Fitting a helical minibinder to a Stentor UBC domain

How do you hold on to a protein surface where greasy side chains, charged groups and exposed backbone lie side by side? Covering the nonpolar parts is favorable, but any polar group buried along the way loses its water and needs a new partner. That is the problem posed by this site on a UBC core domain-containing protein from Stentor coeruleus.

The target sequence: MNNHIRRMMNEYNSYQKNRPDYIKVKPLNENLTEFYVILKVFAGTLFENGYFELKYDVGFDYPWRPPNVVFITPLYHPNISNDGIVHIDILKDQWSPALSLLPVLITLHSLLQYPYLSSPCNPEFQFHWQQNEDNCKRKAIEMCYLYAYSQPLEWDD

The starting binder, 67 residues long: MEREIKLLEELAAILAKENYEEVAERLKEELGEDSPIYKAVKRLAGNPERAVRYLKNHIKNLKKFLQ

Folding the sequences together gives this model.
Amino acid sequence: MNNHIRRMMNEYNSYQKNRPDYIKVKPLNENLTEFYVILKVFAGTLFENGYFELKYDVGFDYPWRPPNVVFITPLYHPNISNDGIVHIDILKDQWSPALSLLPVLITLHSLLQYPYLSSPCNPEFQFHWQQNEDNCKRKAIEMCYLYAYSQPLEWDD
Amino acid sequence: MEREIKLLEELAAILAKENYEEVAERLKEELGEDSPIYKAVKRLAGNPERAVRYLKNHIKNLKKFLQ
């Protein structure tokens, strides 16, 4: 059994035992190297009450390399590009093999709850934020309303 | 916005028959390659069932938005 597959089996089992009610993970293969994930954002934030889907994949060199994370649900976010790529340090140069499936997903959920508006990594967002902060917030809210799930496909387990 | 809803309903029916390439091309032609809907469906290329459910969700959101 390959090391990354054995590692992911352990991580998925830990997720199942500690599953938060705002995170749902669906494996796409028996090797547990590809997942769809749904994150529920709570009230009181720009992305409130939206359900966001992303794809989470690991390669053969996991956990020494970070997972690949791409958002499927369209959103306008300071730390996620328009092609769905997440620009945060723990998925890049601050990745640690000590991180795992659930901690990463909790971090991504927190990023949706509390975007890093003062430190955007999305160049398009950064440019428009400097022009008009309120317009950026309105666009983020409108895109959540239009494009996020109102209920997830698999939320009812 | 009613025209977009009609388009999306037609495309959801086509996609349910697993004609993904036709749906993707129609979305690109009608909405443009920068359209959030085209991009979302493109990201779901390997999973037509999820793509159909996504289109139905967006139709629901558009109808709610028009109220």

The binder presents its third and fourth helices to a stretch of target strands, loops and a short helical segment. Each mutant is made from, and compared with, the best design so far, which we call the current lead. Nothing here comes from the bench: a prediction model supplies the structures, and its assessment of the interface decides each outcome.

We begin with Y54H, in the binder's fourth helix, which is predicted to strengthen binding. The tyrosine lies against the target's P74 and Y149 and hydrogen bonds to the backbone of Y147. The histidine instead hydrogen bonds to the target's E53, touches I72, T73 and Y149, and makes a backbone hydrogen bond to Y149. A smaller ring with a polar partner may suit this mixed surface better. Y54H goes into the current lead.

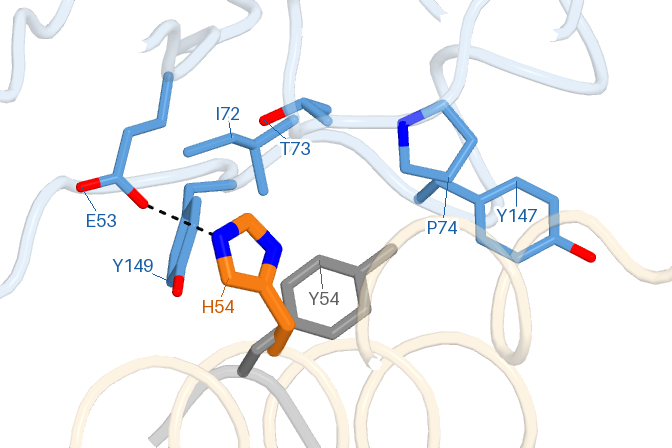
Y54H with the target's E53, I72, T73, P74, Y147 and Y149, showing the old side chain in gray, the new one in orange and the target in blue. Here and below, any dashes link polar atoms that lie close in one sampled model; some don't hold up in repeat predictions, and the text doesn't count them.

The next mutant combines I37T, R50Y and F65M, and it is predicted to weaken binding. Position 37, in the third helix, only grazes the target's Y147 either way, while M65, in the fourth, adds L146 to its contact with Y145. Binder R50, also in the fourth helix, trades a salt bridge with the target's E53 for tyrosine packing against L28 and Y36. The lost charge pair is a suspect, but three simultaneous edits leave the blame open.

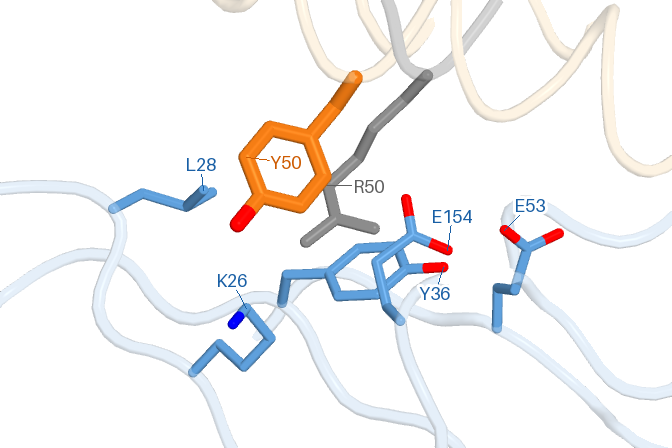
R50Y with the target's K26, L28, Y36, E53 and E154.

E18G, in a binder loop, is predicted to be advantageous. Neither glutamate nor glycine has a lasting contact with the target, so the contacts do not explain the gain. Glycine can adopt backbone angles that other residues find difficult, which might help the loop. The current lead now carries Y54H and E18G.

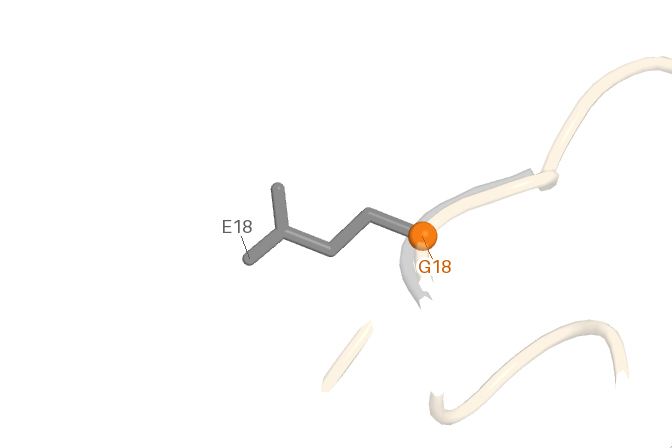
E18G, with no target residue close enough to be drawn.

Now take R43I, R50W and N57Y together: they are predicted to weaken binding greatly, and the model cannot place the binder with confidence. In the current lead, R43 reaches from the third helix to hydrogen bond with the target backbone at F71, I72, N82 and D83. Binder R50 pairs with the target's E53, and N57, in the fourth helix, bonds to the backbone of Y147 and A148. These bulky or nonpolar replacements are unlikely to reproduce that network, though we cannot say which loss matters most.

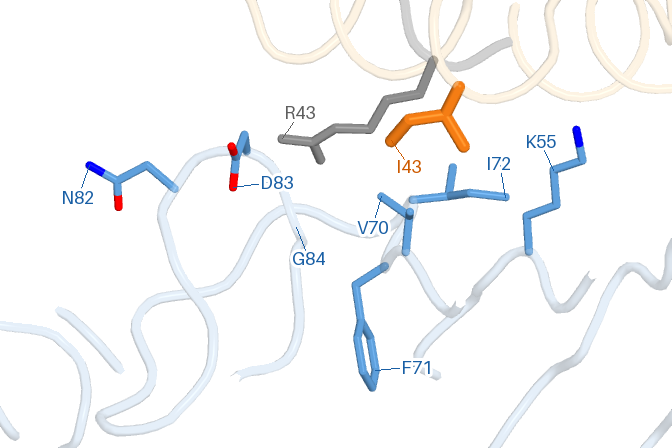
R43I with the target's K55, V70, F71, I72, N82, D83 and G84.

With I37E, K39N and R43E, all in the third helix, the edits are predicted to be severely damaging, and again no reliable complex emerges. Binder K39 normally forms a salt bridge with the target's D83, which asparagine cannot do. Glutamate at 43 would bring negative charge toward that same aspartate and the neighboring backbone carbonyls. Repulsion is plausible, but it is not separated from the other changes, including the new charge at 37.

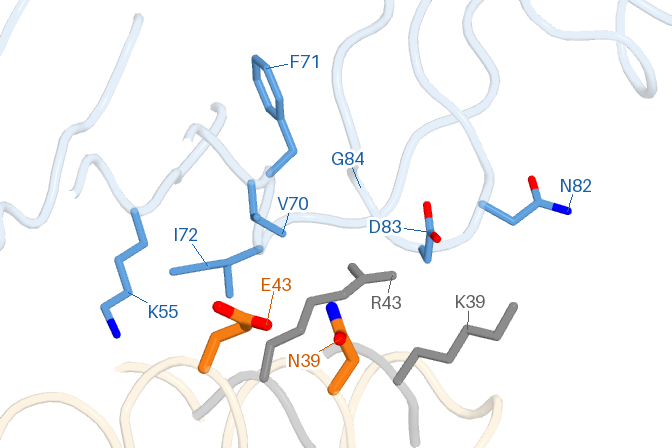
R43E and K39N with the target's K55, V70, F71, I72, N82, D83 and G84.

H58V, in the fourth helix, is predicted to weaken binding sharply. The histidine hydrogen bonds to the backbone of the target's L146 and rests against L146 and Y147, whereas valine keeps only the Y147 contact. One helical turn away, binder H54 also loses its bond to E53 and comes to lie against P74. In this background, the edit seems to cost polar contacts at both positions.

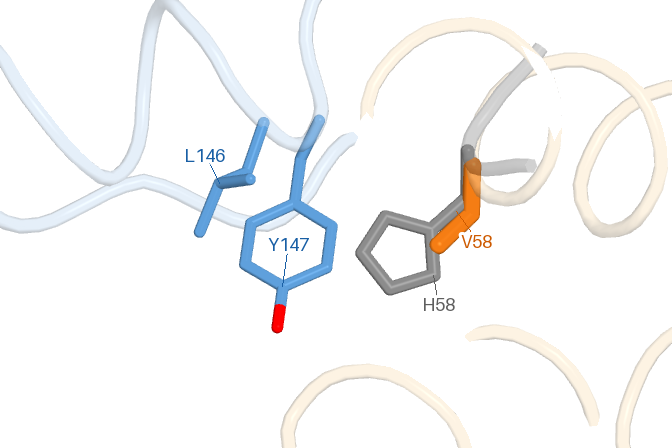
H58V with the target's L146 and Y147.

On its own, R50Y is predicted to be strongly damaging. The tyrosine finds the target's L28, Y36 and E154, but the salt bridge to E53 is gone. The third helix suffers too, with binder A40 leaving the target's P74 and R43 losing its backbone bond to I72. Aromatic packing apparently cannot replace the charge pair, even though the target's K26 puts a like charge near the arginine.

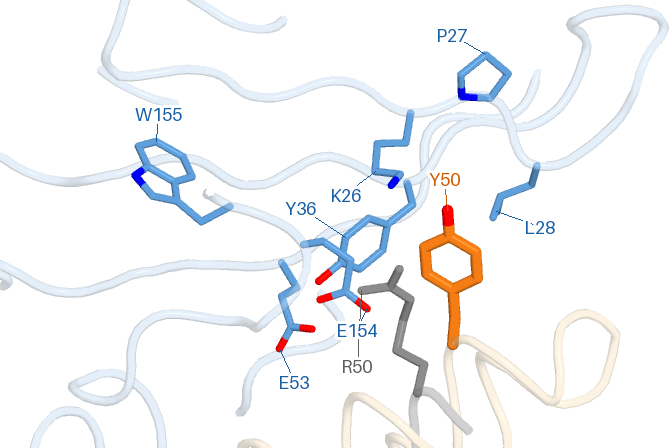
R50Y with the target's K26, P27, L28, Y36, E53, E154 and W155.

At the same position, R50K is predicted to weaken binding. Lysine preserves the salt bridge to the target's E53 and the packing on Y36 and E53, so the contacts offer no clear explanation. Arginine's flat guanidinium group may simply fit better between a carboxylate and an aromatic ring. The current lead keeps R50.

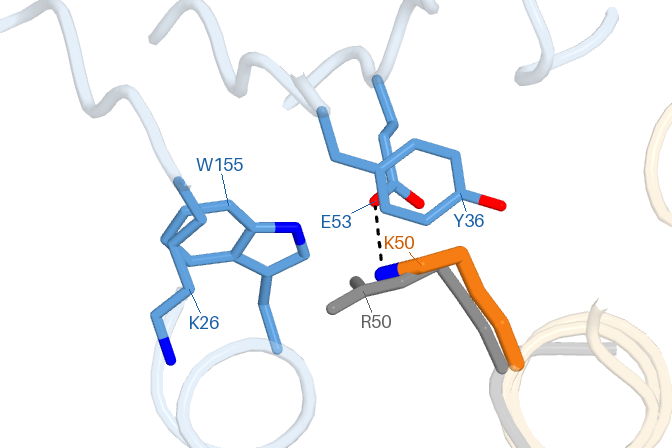
R50K with the target's K26, Y36, E53 and W155.

H54F is predicted to be tolerated, with binding about unchanged. Phenylalanine gives up the hydrogen bond to the target's E53 and the contacts with I72, T73 and Y149, settling against P74 and Y147 instead. Binder I37 also comes to rest on Y147. Nonpolar packing seems to repay the lost polar interactions, but with no clear gain, H54 stays in the current lead.

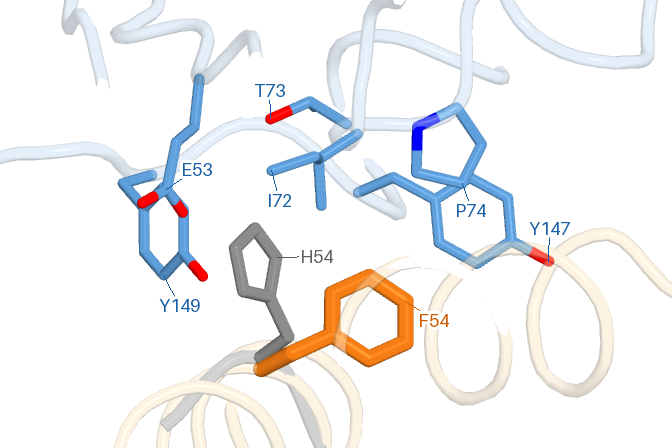
H54F with the target's E53, I72, T73, P74, Y147 and Y149.

The mutant carrying H54F, H58V and F65M is predicted to strengthen binding. Binder F54 and V58 both lie against the target's Y147, with F54 also covering P74. M65 spans Y145 and L146, where the phenylalanine in the current lead touches only L146. Binder I37 and L62 join in, on Y147 and L146 respectively.

Notice that H58V alone is predicted to be very damaging and H54F alone neutral. One reading is that valine works once its neighbor at 54 no longer relies on a hydrogen bond, so that the two belong to a continuous nonpolar patch. M65 may contribute too, and no single edit can claim the gain. All three enter the current lead.

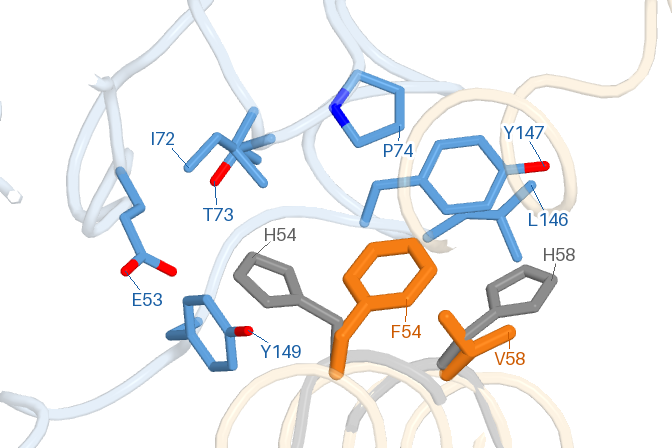
H54F and H58V with the target's E53, I72, T73, P74, L146, Y147 and Y149.

From there, F54S is predicted to weaken binding a great deal. Serine leaves the target's P74 and Y147 and merely brushes Y149, while binder R43 loses its packing on I72 and M65 its contact with L146. Tyrosine, histidine and phenylalanine all supply a ring at 54, and serine is probably too small to fill the space.

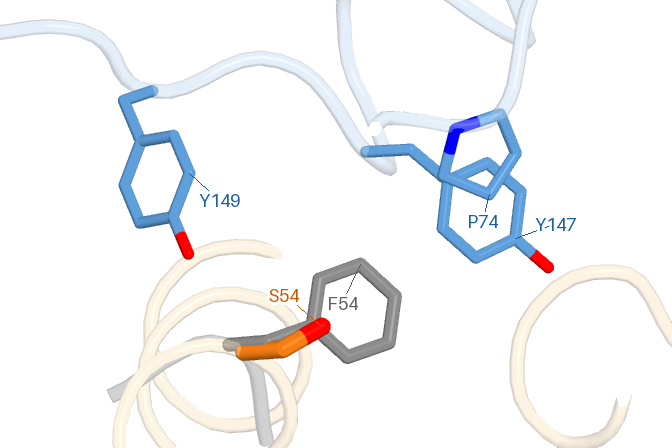
F54S with the target's P74, Y147 and Y149.

Together, L44F, R53L and L62M are predicted to be highly damaging. The edited residues keep much the same target partners: Y36 and I72 for position 44, a glancing touch of Y149 for 53, and L146 for 62. Elsewhere, binder N47 loses Y36 and F54 loses Y147. The new shapes may disturb how the helices sit, but the contacts do not identify a culprit.

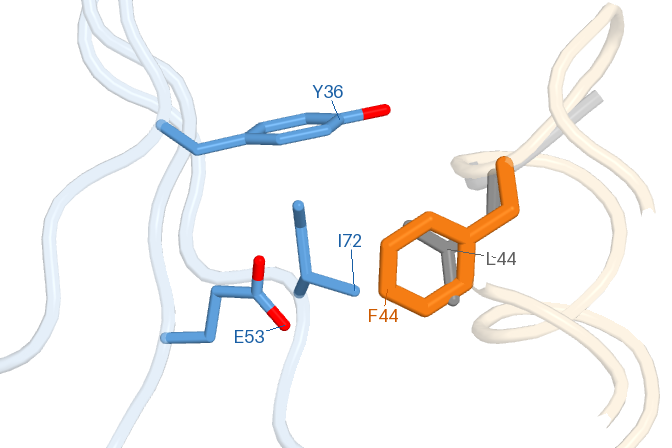
L44F with the target's Y36, E53 and I72.

For R53Q, K64R and M65L, all in the fourth helix, the edits are predicted to weaken binding. Position 53 stays at the fringe of the interface, and R64 gains packing on the target's Y145. L65 keeps Y145 but loses L146, as does binder L62 its contact with L146. Poorer coverage of that leucine could explain the result, although none of these edits is tested alone.

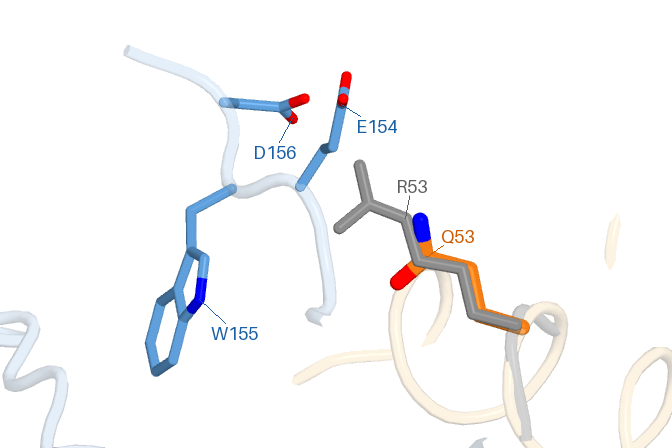
R53Q with the target's E154, W155 and D156.

The combination of I37A, R50S and V58H is predicted to weaken binding substantially. Histidine at 58 restores the backbone bond to the target's L146, but A37 hardly reaches Y147, and S50 abandons Y36, E53 and W155. Binder K39 also loses its salt bridge to D83. The result agrees with a need for arginine at 50, without isolating that edit.

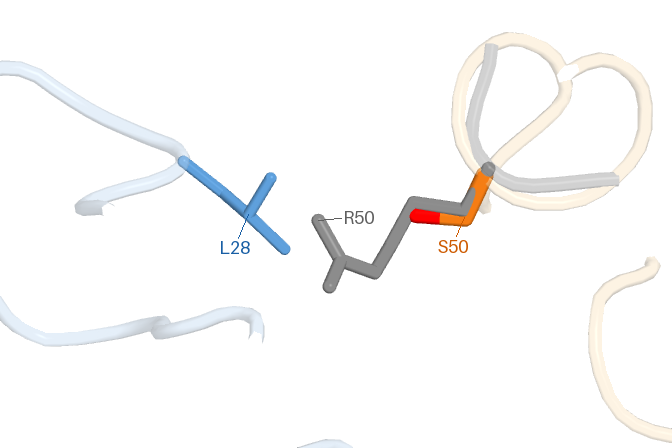
R50S with the target's L28, the old binder being laid onto the new pose.

I37W, R43V and F54Y are jointly predicted to be very damaging, leaving no trustworthy binding arrangement. Valine cannot donate R43's side-chain hydrogen bonds, and the other edits enlarge two residues that lie against the target's Y147. Every mutant that replaces R43 fares this way, although each carries other edits as well.

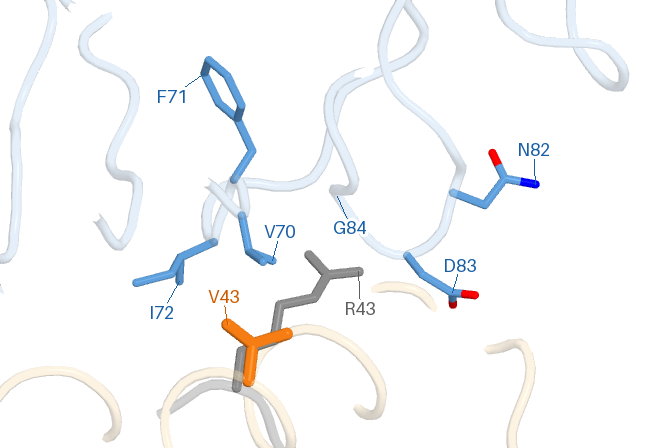
R43V with the target's V70, F71, I72, N82, D83 and G84, the mutant being laid onto the earlier design's pose.

V58M is predicted to weaken binding markedly. Methionine still touches the target's Y147, but other contacts rearrange: binder A40 loses P74, R43 loses its packing on I72, and N47 loses Y36. New contacts, including a hydrogen bond from binder N57 to the target's E53, evidently do not compensate. The longer side chain may push the binder out of its seat.

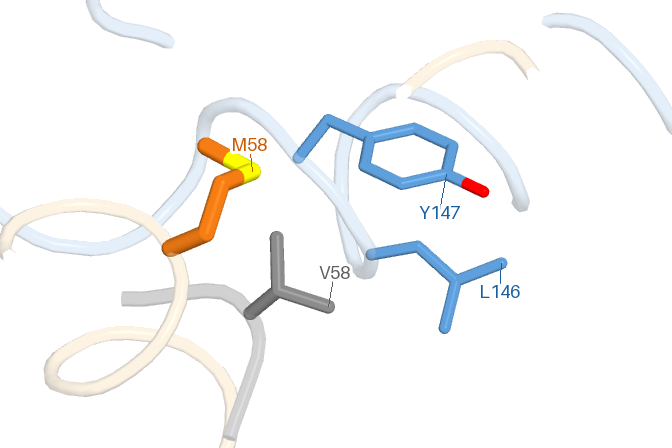
V58M with the target's L146 and Y147.

The best design overall therefore differs from the start by E18G, Y54F, H58V and F65M. It has a confidently modelled interface and is predicted to bind far better than the starting binder.

Its sequence: MEREIKLLEELAAILAKGNYEEVAERLKEELGEDSPIYKAVKRLAGNPERAVRFLKNVIKNLKKMLQ

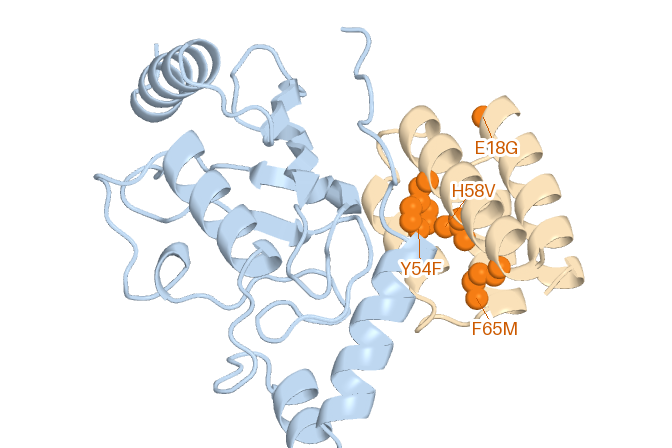
The final complex, with the target in pale blue, the binder in pale orange and the side chains that differ from the start as orange spheres.

So what does this target want? The predictions favor polar anchors around a closely fitted nonpolar patch. Arginine at binder position 50 pairs with the target's E53 and is preferred to both lysine and tyrosine. Binder R43 bonds to the backbone at F71, I72, N82 and D83, K39 pairs with D83, and N57 and N61 bond to the backbone from Y145 to A148. These look worth keeping, though none of the four is tested singly.

For the patch formed by the target's P74, Y145, L146 and Y147, the predictions favor a ring at binder position 54, best as phenylalanine accompanied by a compact valine at 58 and methionine at 65, with support from P36, I37, A40 and L62. Away from the interface, they favor glycine at 18. They argue against removing the arginine anchors, shrinking 54 to serine, lengthening 58 to methionine, or introducing valine at 58 by itself while 54 is still histidine.